Substitutions in a minibinder against CheW

The target is the purine-binding chemotaxis protein CheW from Halorussus: MSAAESDAGADGESLTVLEFAFGSQRYCMRIERVVEIVRKGSVTPLPNTPPHVEGVMDLRGETTRLVDPTRLLDVDEDGAKEMVLVLESGDEGPVGWLVGDVHRVRRVTTDDLDETVGSGQIKGVFTDGDHVVWIDPDDALSSR

The starting binder has 72 residues: QPIRGFGLYDEEQAGAYDEAAVYGKRFQNEEITAEELKEAARKIYKKHGFPYEEQYFDIMIERVLVMIEKAR

Predicted complex (target, then binder):
């Protein structure tokens, strides 16, 4: 058997991800899901919304719904969230994720993915350095 | 030519989009390298004063490269 790490290519999938953080924990998502990265502006709170919905923010004349992903993912992080990852618009309009820091773009491969810790919203953890939790926004967005 | 919103679109941003689209097409046609596209996009955004965080320009340019590669 050729063991030339022969799973390169078709078996290992390459991804380009954006790394971001809540507090000291690092997360990532596919970069193509992020339409824009902006600093959080004025937030207009909305009554009668799910706990993970912080309110809305105006972004160049478009109303963007702001979500706190730590409540969506049930993650216990309490750091300040000054940045917004604007995600692709769905049927209900644009959604922005409030995040702490936005770090970098990286190329990763699923060969470095530990899927044994993934469930639902979390696809797994990349382990080729610092542990980075991979999240798919479609799995993690509120299902409204 | 489509105009965003009634009255006037943001002329500065529209100019940046039009200029960037030229370089995106040249990259897709393999007339320039990815590094040349990144440099051009950075200059275009600086010229137009658009958006605030310069480090995020580089990130969003990487997204553009990914989207172009997926379209090939």
């Amino acid at each position: 058997m050729s063991a030339a790490e022969s799973d390169a290519g078709a078996d290992g999938e390459s991804l380009t991800v954006l790394e971001f953080a809540f507090g000291s924990q690092r997360y990532c998502m596919r970069i193509e899901r992020v339409v824009e990265i902006v600093r959080k502006g004025s937030v207009t709170p909305l009554p009668n919304t799910p706990p993970h919905v912080e309110g809305v923010m105006d972004l160049r004349g478009e109303t963007t719904r702001l979500v706190d992903p730590t409540r969506l993912l049930d993650v216990d992080e309490d750091g300040a969230k000054e940045m917004v990852l604007v995600l692709e618009s769905g049927d209900e309009g644009p959604v922005g994720w409030l995040v702490g820091d936005v770090h970098r773009v990286r190329r990763v491969t699923t060969d470095d993915l530990d899927e044994t810790v993934g469930s639902g919203q979390i696809k797994g953890v990349f382990t080729d350095g610092d542990h980075v939790v991979w999240i798919d926004p479609d799995d993690a967005l509120s299902s409204r | 030519q489509p105009i965003r919103g009634f009255g006037l679109y943001d002329e500065e941003q529209a100019g940046a989009y039009d200029e960037a689209a030229v370089y995106g097409k040249r990259f897709q046609n393999e007339e320039i390298t990815a590094e040349e596209l990144k440099e051009a996009a950075r200059k275009i955004y600086k010229k137009h004063g658009f958006p605030y965080e310069e480090q995020y320009f580089d990130i969003m340019i990487e997204r553009v490269l990914v989207m172009i590669e997926k379209a090939r």

The site centres on the target's strands, where Leu18, Ile37, Val102 and Val105 offer a hydrophobic surface to the binder's third helix. The target's Glu32 and Arg39 supply charged partners. Every structure and outcome here is computed, and none is measured. Each step is compared with the baseline, meaning the best design so far.

Binder Arg63, in helix 3, rests against target Ile31 and hydrogen-bonds to the backbone of Glu32 and Val34. With p.Arg63Glu, would the binder hold on more firmly?

Result: No, the predicted hold is far weaker. The variant cannot be placed reliably on the target. Glutamate cannot donate those hydrogen bonds, which may matter in this particular sequence.

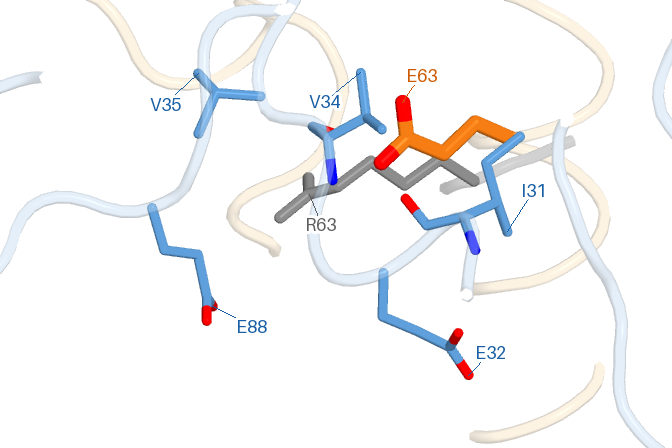
The p.Arg63Glu substitution, with the old side chain gray, the new one orange, and target Ile31, Glu32 and Val34 blue. In every panel, a dashed line is a polar contact in that particular model; some don't hold up in repeat predictions, and the text doesn't count them.

A turn further along, binder Val66 contacts target Thr16 and Ile31. What is the verdict on p.Val66Ala?

Result: Detrimental, by prediction. No dependable pose emerges, but alanine is plausibly too short to cover the surface that valine covers.

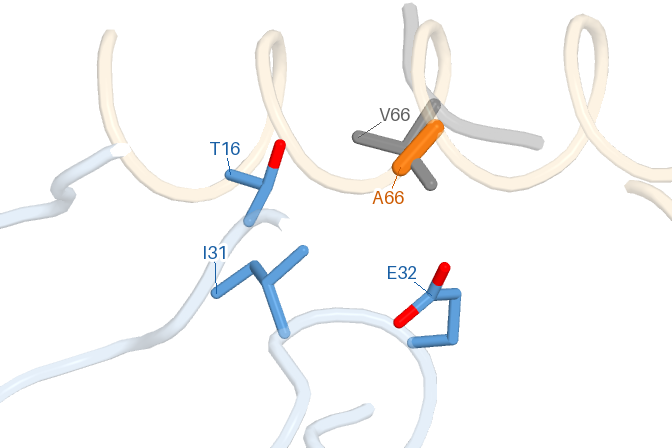
The p.Val66Ala substitution beside target Thr16, Ile31 and Glu32.

How would you characterise p.Arg63Val, which replaces the arginine reaching target Ile31, Glu32 and Val34?

Result: Unfavourable, as modelled binding suffers. The new contacts are uncertain. Valine is short and has no side-chain donor, so it probably cannot reproduce arginine's interactions.

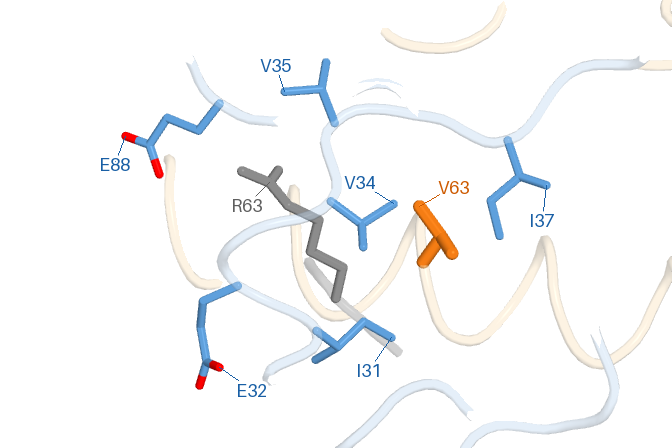
The p.Arg63Val substitution near target Ile31, Glu32 and Val34.

Binder Glu53, in a loop, forms a salt bridge with target Arg39. In helix 3, Tyr56 lies against target Ile37, Met83 and Val102, and Ile59 against target Leu18, Ile37 and Val105. Do p.Glu53Ala, p.Tyr56Trp and p.Ile59Leu together favour or disfavour binding?

Result: They strongly disfavour predicted binding, and the pose is unresolved. The lost charge, the larger ring or the altered branching could each be responsible.

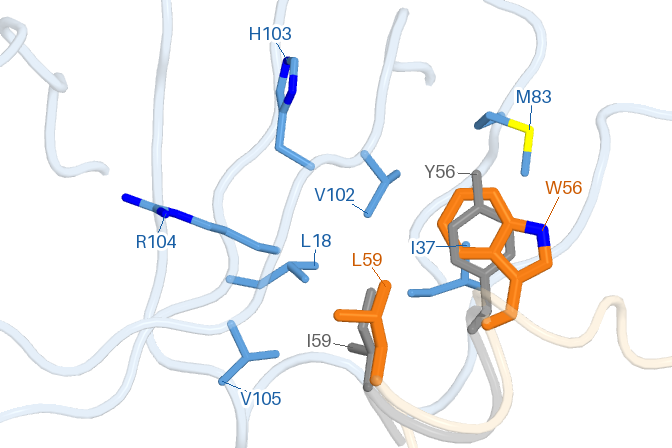
The p.Ile59Leu and p.Tyr56Trp substitutions among target Leu18, Ile37, Met83 and Val102.

Binder Lys70, in helix 3, pairs with target Glu32 near the like-charged Arg30. Would p.Lys70Arg tighten the hold when combined with p.Tyr56Phe, facing target Ile37, and p.Val66Gln, facing target Ile31?

Result: No, the computed hold is much looser, with no trustworthy placement. Polar glutamine may suit valine's niche poorly, though its effect cannot be separated from the others.

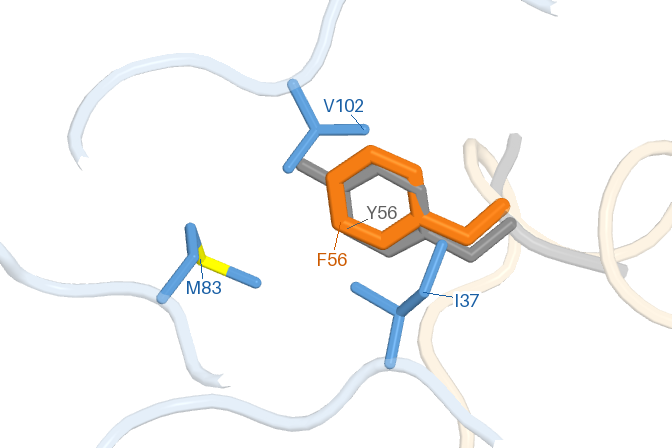
The p.Tyr56Phe substitution with target Ile37, Met83 and Val102.

Binder Glu53 and Lys70 make salt bridges to target Arg39 and Glu32, while Ile59 sits on the hydrophobic strands. What is the verdict on p.Glu53Tyr, p.Ile59Leu and p.Lys70Ile?

Result: Detrimental in the model, which settles on no clear pose. Neither salt bridge can survive these substitutions, but reshaping position 59 might also contribute.

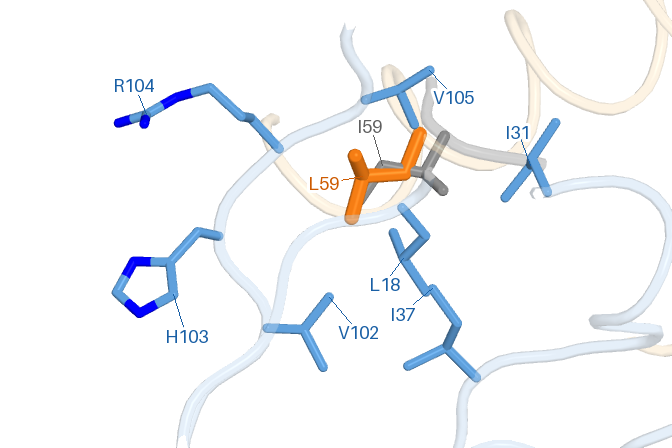
The p.Ile59Leu substitution among target Leu18, Ile37 and Val105.

Binder Ile59 and its helix neighbour Glu62 both touch target Val105, and Arg63 meets target Ile31. How would you characterise p.Ile59Arg, p.Glu62Leu and p.Arg63Leu together?

Result: Very unfavourable for predicted binding. The interface cannot be read with confidence. Burying arginine's charge among hydrophobic side chains is one possible cost.

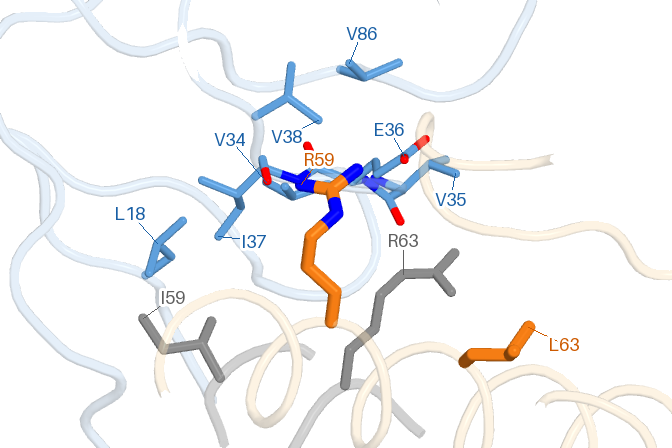
The p.Ile59Arg and p.Arg63Leu substitutions laid onto the earlier pose, near target Leu18, Val34 and Ile37.

Does p.Glu62Leu alone, at that contact with target Val105, favour or disfavour binding?

Result: It strongly disfavours computed binding, leaving no reliable pose. Leucine would seem a natural partner for valine, so the old contact does not explain this. Perhaps the binder needs glutamate's charge near target Arg107.

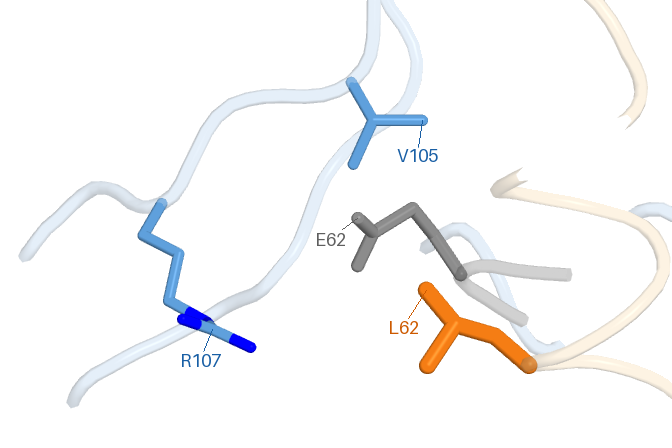
The p.Glu62Leu substitution laid onto the earlier pose, beside target Val105 and Arg107.

Binder Gly15, in helix 1, has no lasting contact with the target. Would p.Gly15Pro make the hold firmer?

Result: Yes, the predicted hold is firmer, and Pro15 enters the baseline. Proline makes no lasting contact either. It restricts the backbone where glycine is flexible, so it may help set the binder's shape.

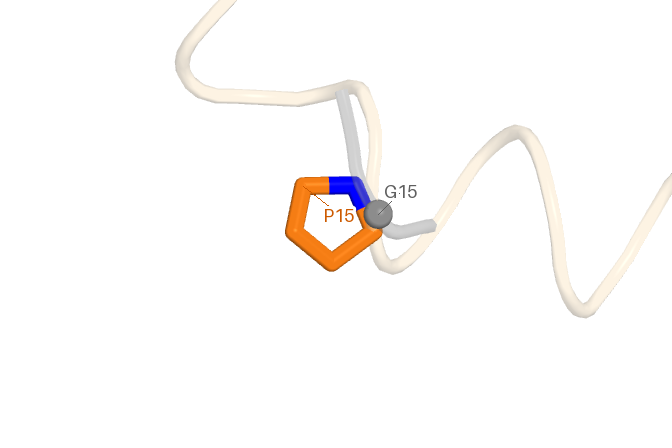
The p.Gly15Pro substitution, with no target residue close enough to draw.

Binder Phe6, in a loop, has no regular target partner, while Arg63 and Lys70 both engage target Glu32. What is the verdict on p.Phe6Leu, p.Arg63Lys and p.Lys70Met?

Result: Highly detrimental, by prediction, and the placement is uncertain. Keeping a positive charge at position 63 is not enough here. Methionine cannot keep the salt bridge, but no single cause is isolated.

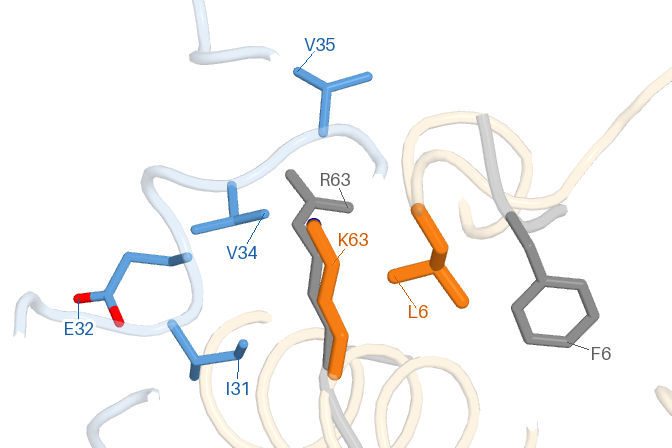
The p.Arg63Lys and p.Phe6Leu substitutions with target Ile31, Glu32, Val34 and Val35.

How would you characterise p.Tyr56Asp, which replaces the ring lying on target Ile37, Met83 and Val102?

Result: Unfavourable, with modelled binding suffering greatly. No convincing pose remains. A small, charged aspartate probably leaves this hydrophobic patch uncovered and is costly to remove from water.

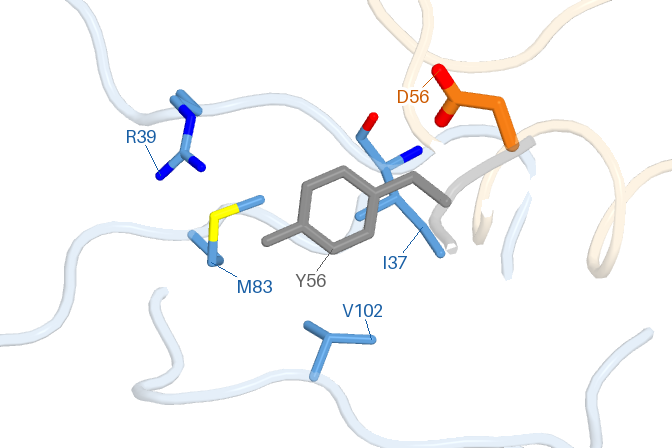
The p.Tyr56Asp substitution laid onto the earlier pose, near target Ile37, Met83 and Val102.

Binder Gly7, in a loop, makes no consistent contact. In helix 3, Met60 covers target Val35 and Ile37, and Met67 meets target Glu32. Do p.Gly7Trp, p.Met60Val and p.Met67Arg favour or disfavour binding?

Result: They disfavour predicted binding. The binder shifts, Val60 has no steady partner, and Trp7 and Arg67 merely graze target Ile37 and Glu88, respectively. Such light contacts seem a poor exchange for the methionines' packing.

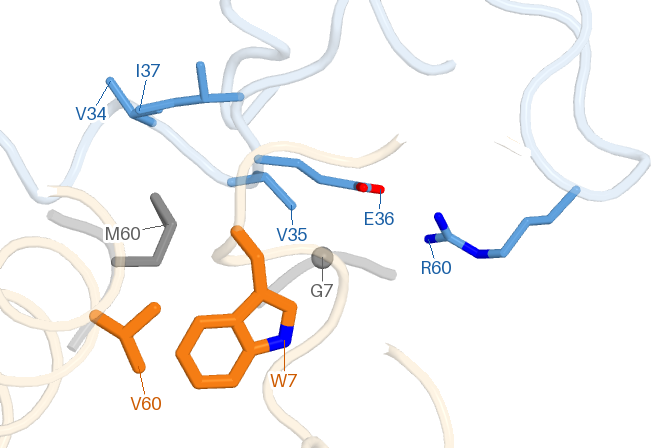
The p.Met60Val and p.Gly7Trp substitutions near target Val35, Ile37 and Arg60.

In the baseline carrying Pro15, binder Arg63 still contacts target Ile31 and the backbone of Glu32 and Val34. Would p.Arg63Glu give a firmer hold here?

Result: Yes, the predicted hold is far firmer, and Glu63 joins the baseline. In a shifted pose, it rests on target Ile31 and Glu32, while binder Leu8 gains packing against target Ile37, Val38 and Met83. Binder Glu53 loses its salt bridge to target Arg39, and Val66 its contact with target Glu32. The new loop packing may outweigh these losses. Only Pro15 distinguishes this variant from the one in the first step, so a substitution's effect can reverse with its background.

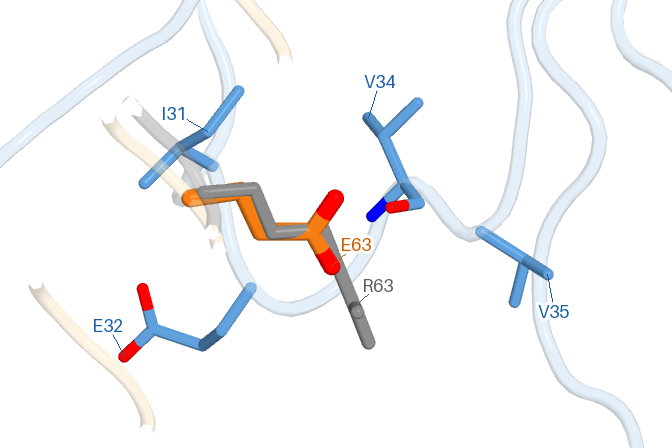
The p.Arg63Glu substitution beside target Ile31, Glu32, Val34 and Val35.

Binder Tyr17, in helix 1, hydrogen-bonds to target Glu36, and Gln55, in helix 3, to the backbone of target Val102 and His103. Binder Glu63 touches target Ile31 and Glu32. What is the verdict on p.Tyr17Pro, p.Gln55Leu and p.Glu63Trp?

Result: Severely detrimental in the computation, with no secure pose. Lost hydrogen bonds, a helix distorted by proline and tryptophan's bulk are all candidate causes.

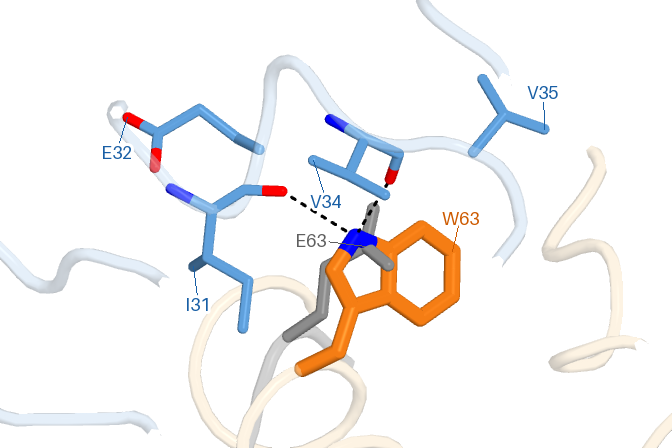
The p.Glu63Trp substitution near target Ile31, Glu32 and Val34.

How would you characterise p.Gln55Arg, replacing the glutamine bonded to the backbone of target Val102 and His103?

Result: Unfavourable, with a large fall in predicted binding. Arg55 keeps the Val102 bond and forms a salt bridge with target Asp101. As the pose moves, binder Tyr52, Tyr56 and Ile59 gain contacts too, but Leu8 loses target Ile37, Val38 and Met83. That loop packing appears to be worth more than the gains.

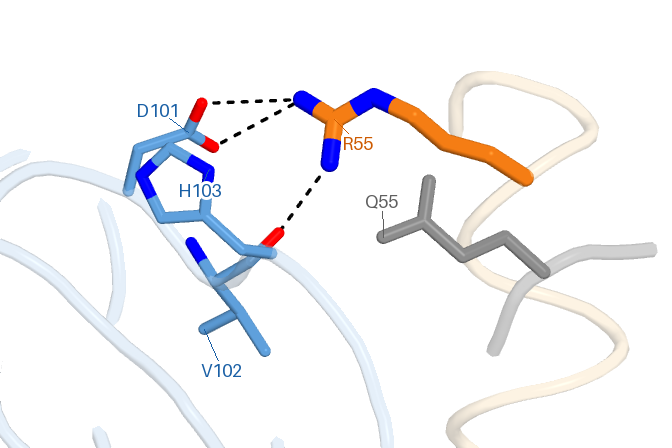
The p.Gln55Arg substitution with target Asp101, Val102 and His103.

Binder Phe57 and Ile68, in helix 3, lack stable target contacts, while Glu63 lies on target Ile31 and Glu32. Do p.Phe57Tyr, p.Glu63Arg and p.Ile68Arg favour or disfavour binding?

Result: They favour predicted binding, and all enter the baseline. Arg63 keeps the packing and restores hydrogen bonds to the backbone of target Glu32 and Val34, while Tyr57 and Arg68 have no steady partners. Binder Gln1 and Ile3 reach target Val35, binder Arg4 moves from Val35 to target Arg60, and Gln55 loses its backbone bonds. The restored arginine may help, but indirect effects of the other substitutions could matter as much.

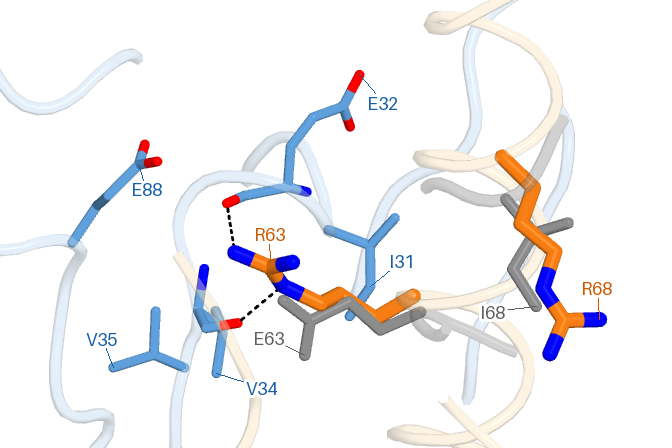
The p.Glu63Arg and p.Ile68Arg substitutions with target Ile31, Glu32, Val34 and Glu88.

The best design overall carries p.Gly15Pro, p.Phe57Tyr and p.Ile68Arg. It has a confidently modelled interface and is predicted to bind far better than the start: QPIRGFGLYDEEQAPAYDEAAVYGKRFQNEEITAEELKEAARKIYKKHGFPYEEQYYDIMIERVLVMREKAR

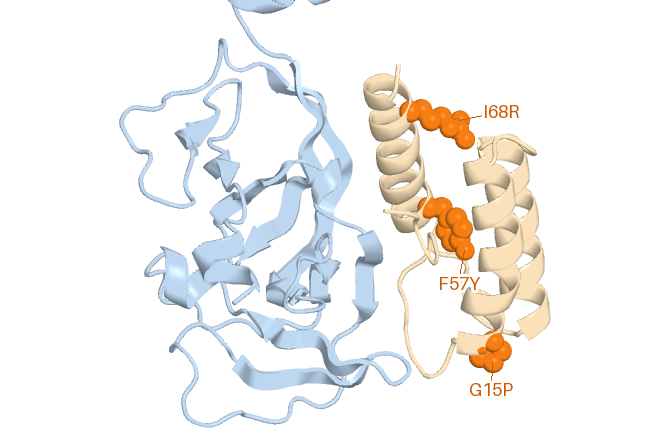
The final complex, with the target pale blue, the binder pale orange and side chains that differ from the start as orange spheres.

What, then, does this target want? The predictions favour hydrophobic side chains along binder helix 3: an aromatic Tyr56 over target Ile37, Met83 and Val102, with Ile59, Met60 and Val66 extending the cover towards target Ile31. Around these, they favour binder Glu62 paired with target Arg107, and Lys70 with target Glu32. Position 63 depends on context: arginine bonds to the target backbone in the best design, while glutamate does well only alongside Pro15.

The best model also uses the binder's opening loop, with Leu8 on target Ile37, Val38 and Met83, Tyr9 pairing backbone to backbone with target Ile37 and Arg39, and Asp10 forming a salt bridge to that arginine. The predictions argue against aspartate at 56, leucine at 62, alanine at 66 and new contacts that come at the expense of Leu8. They also favour looking beyond the interface, since none of the substitutions that distinguish the best design from the start steadily touches the target.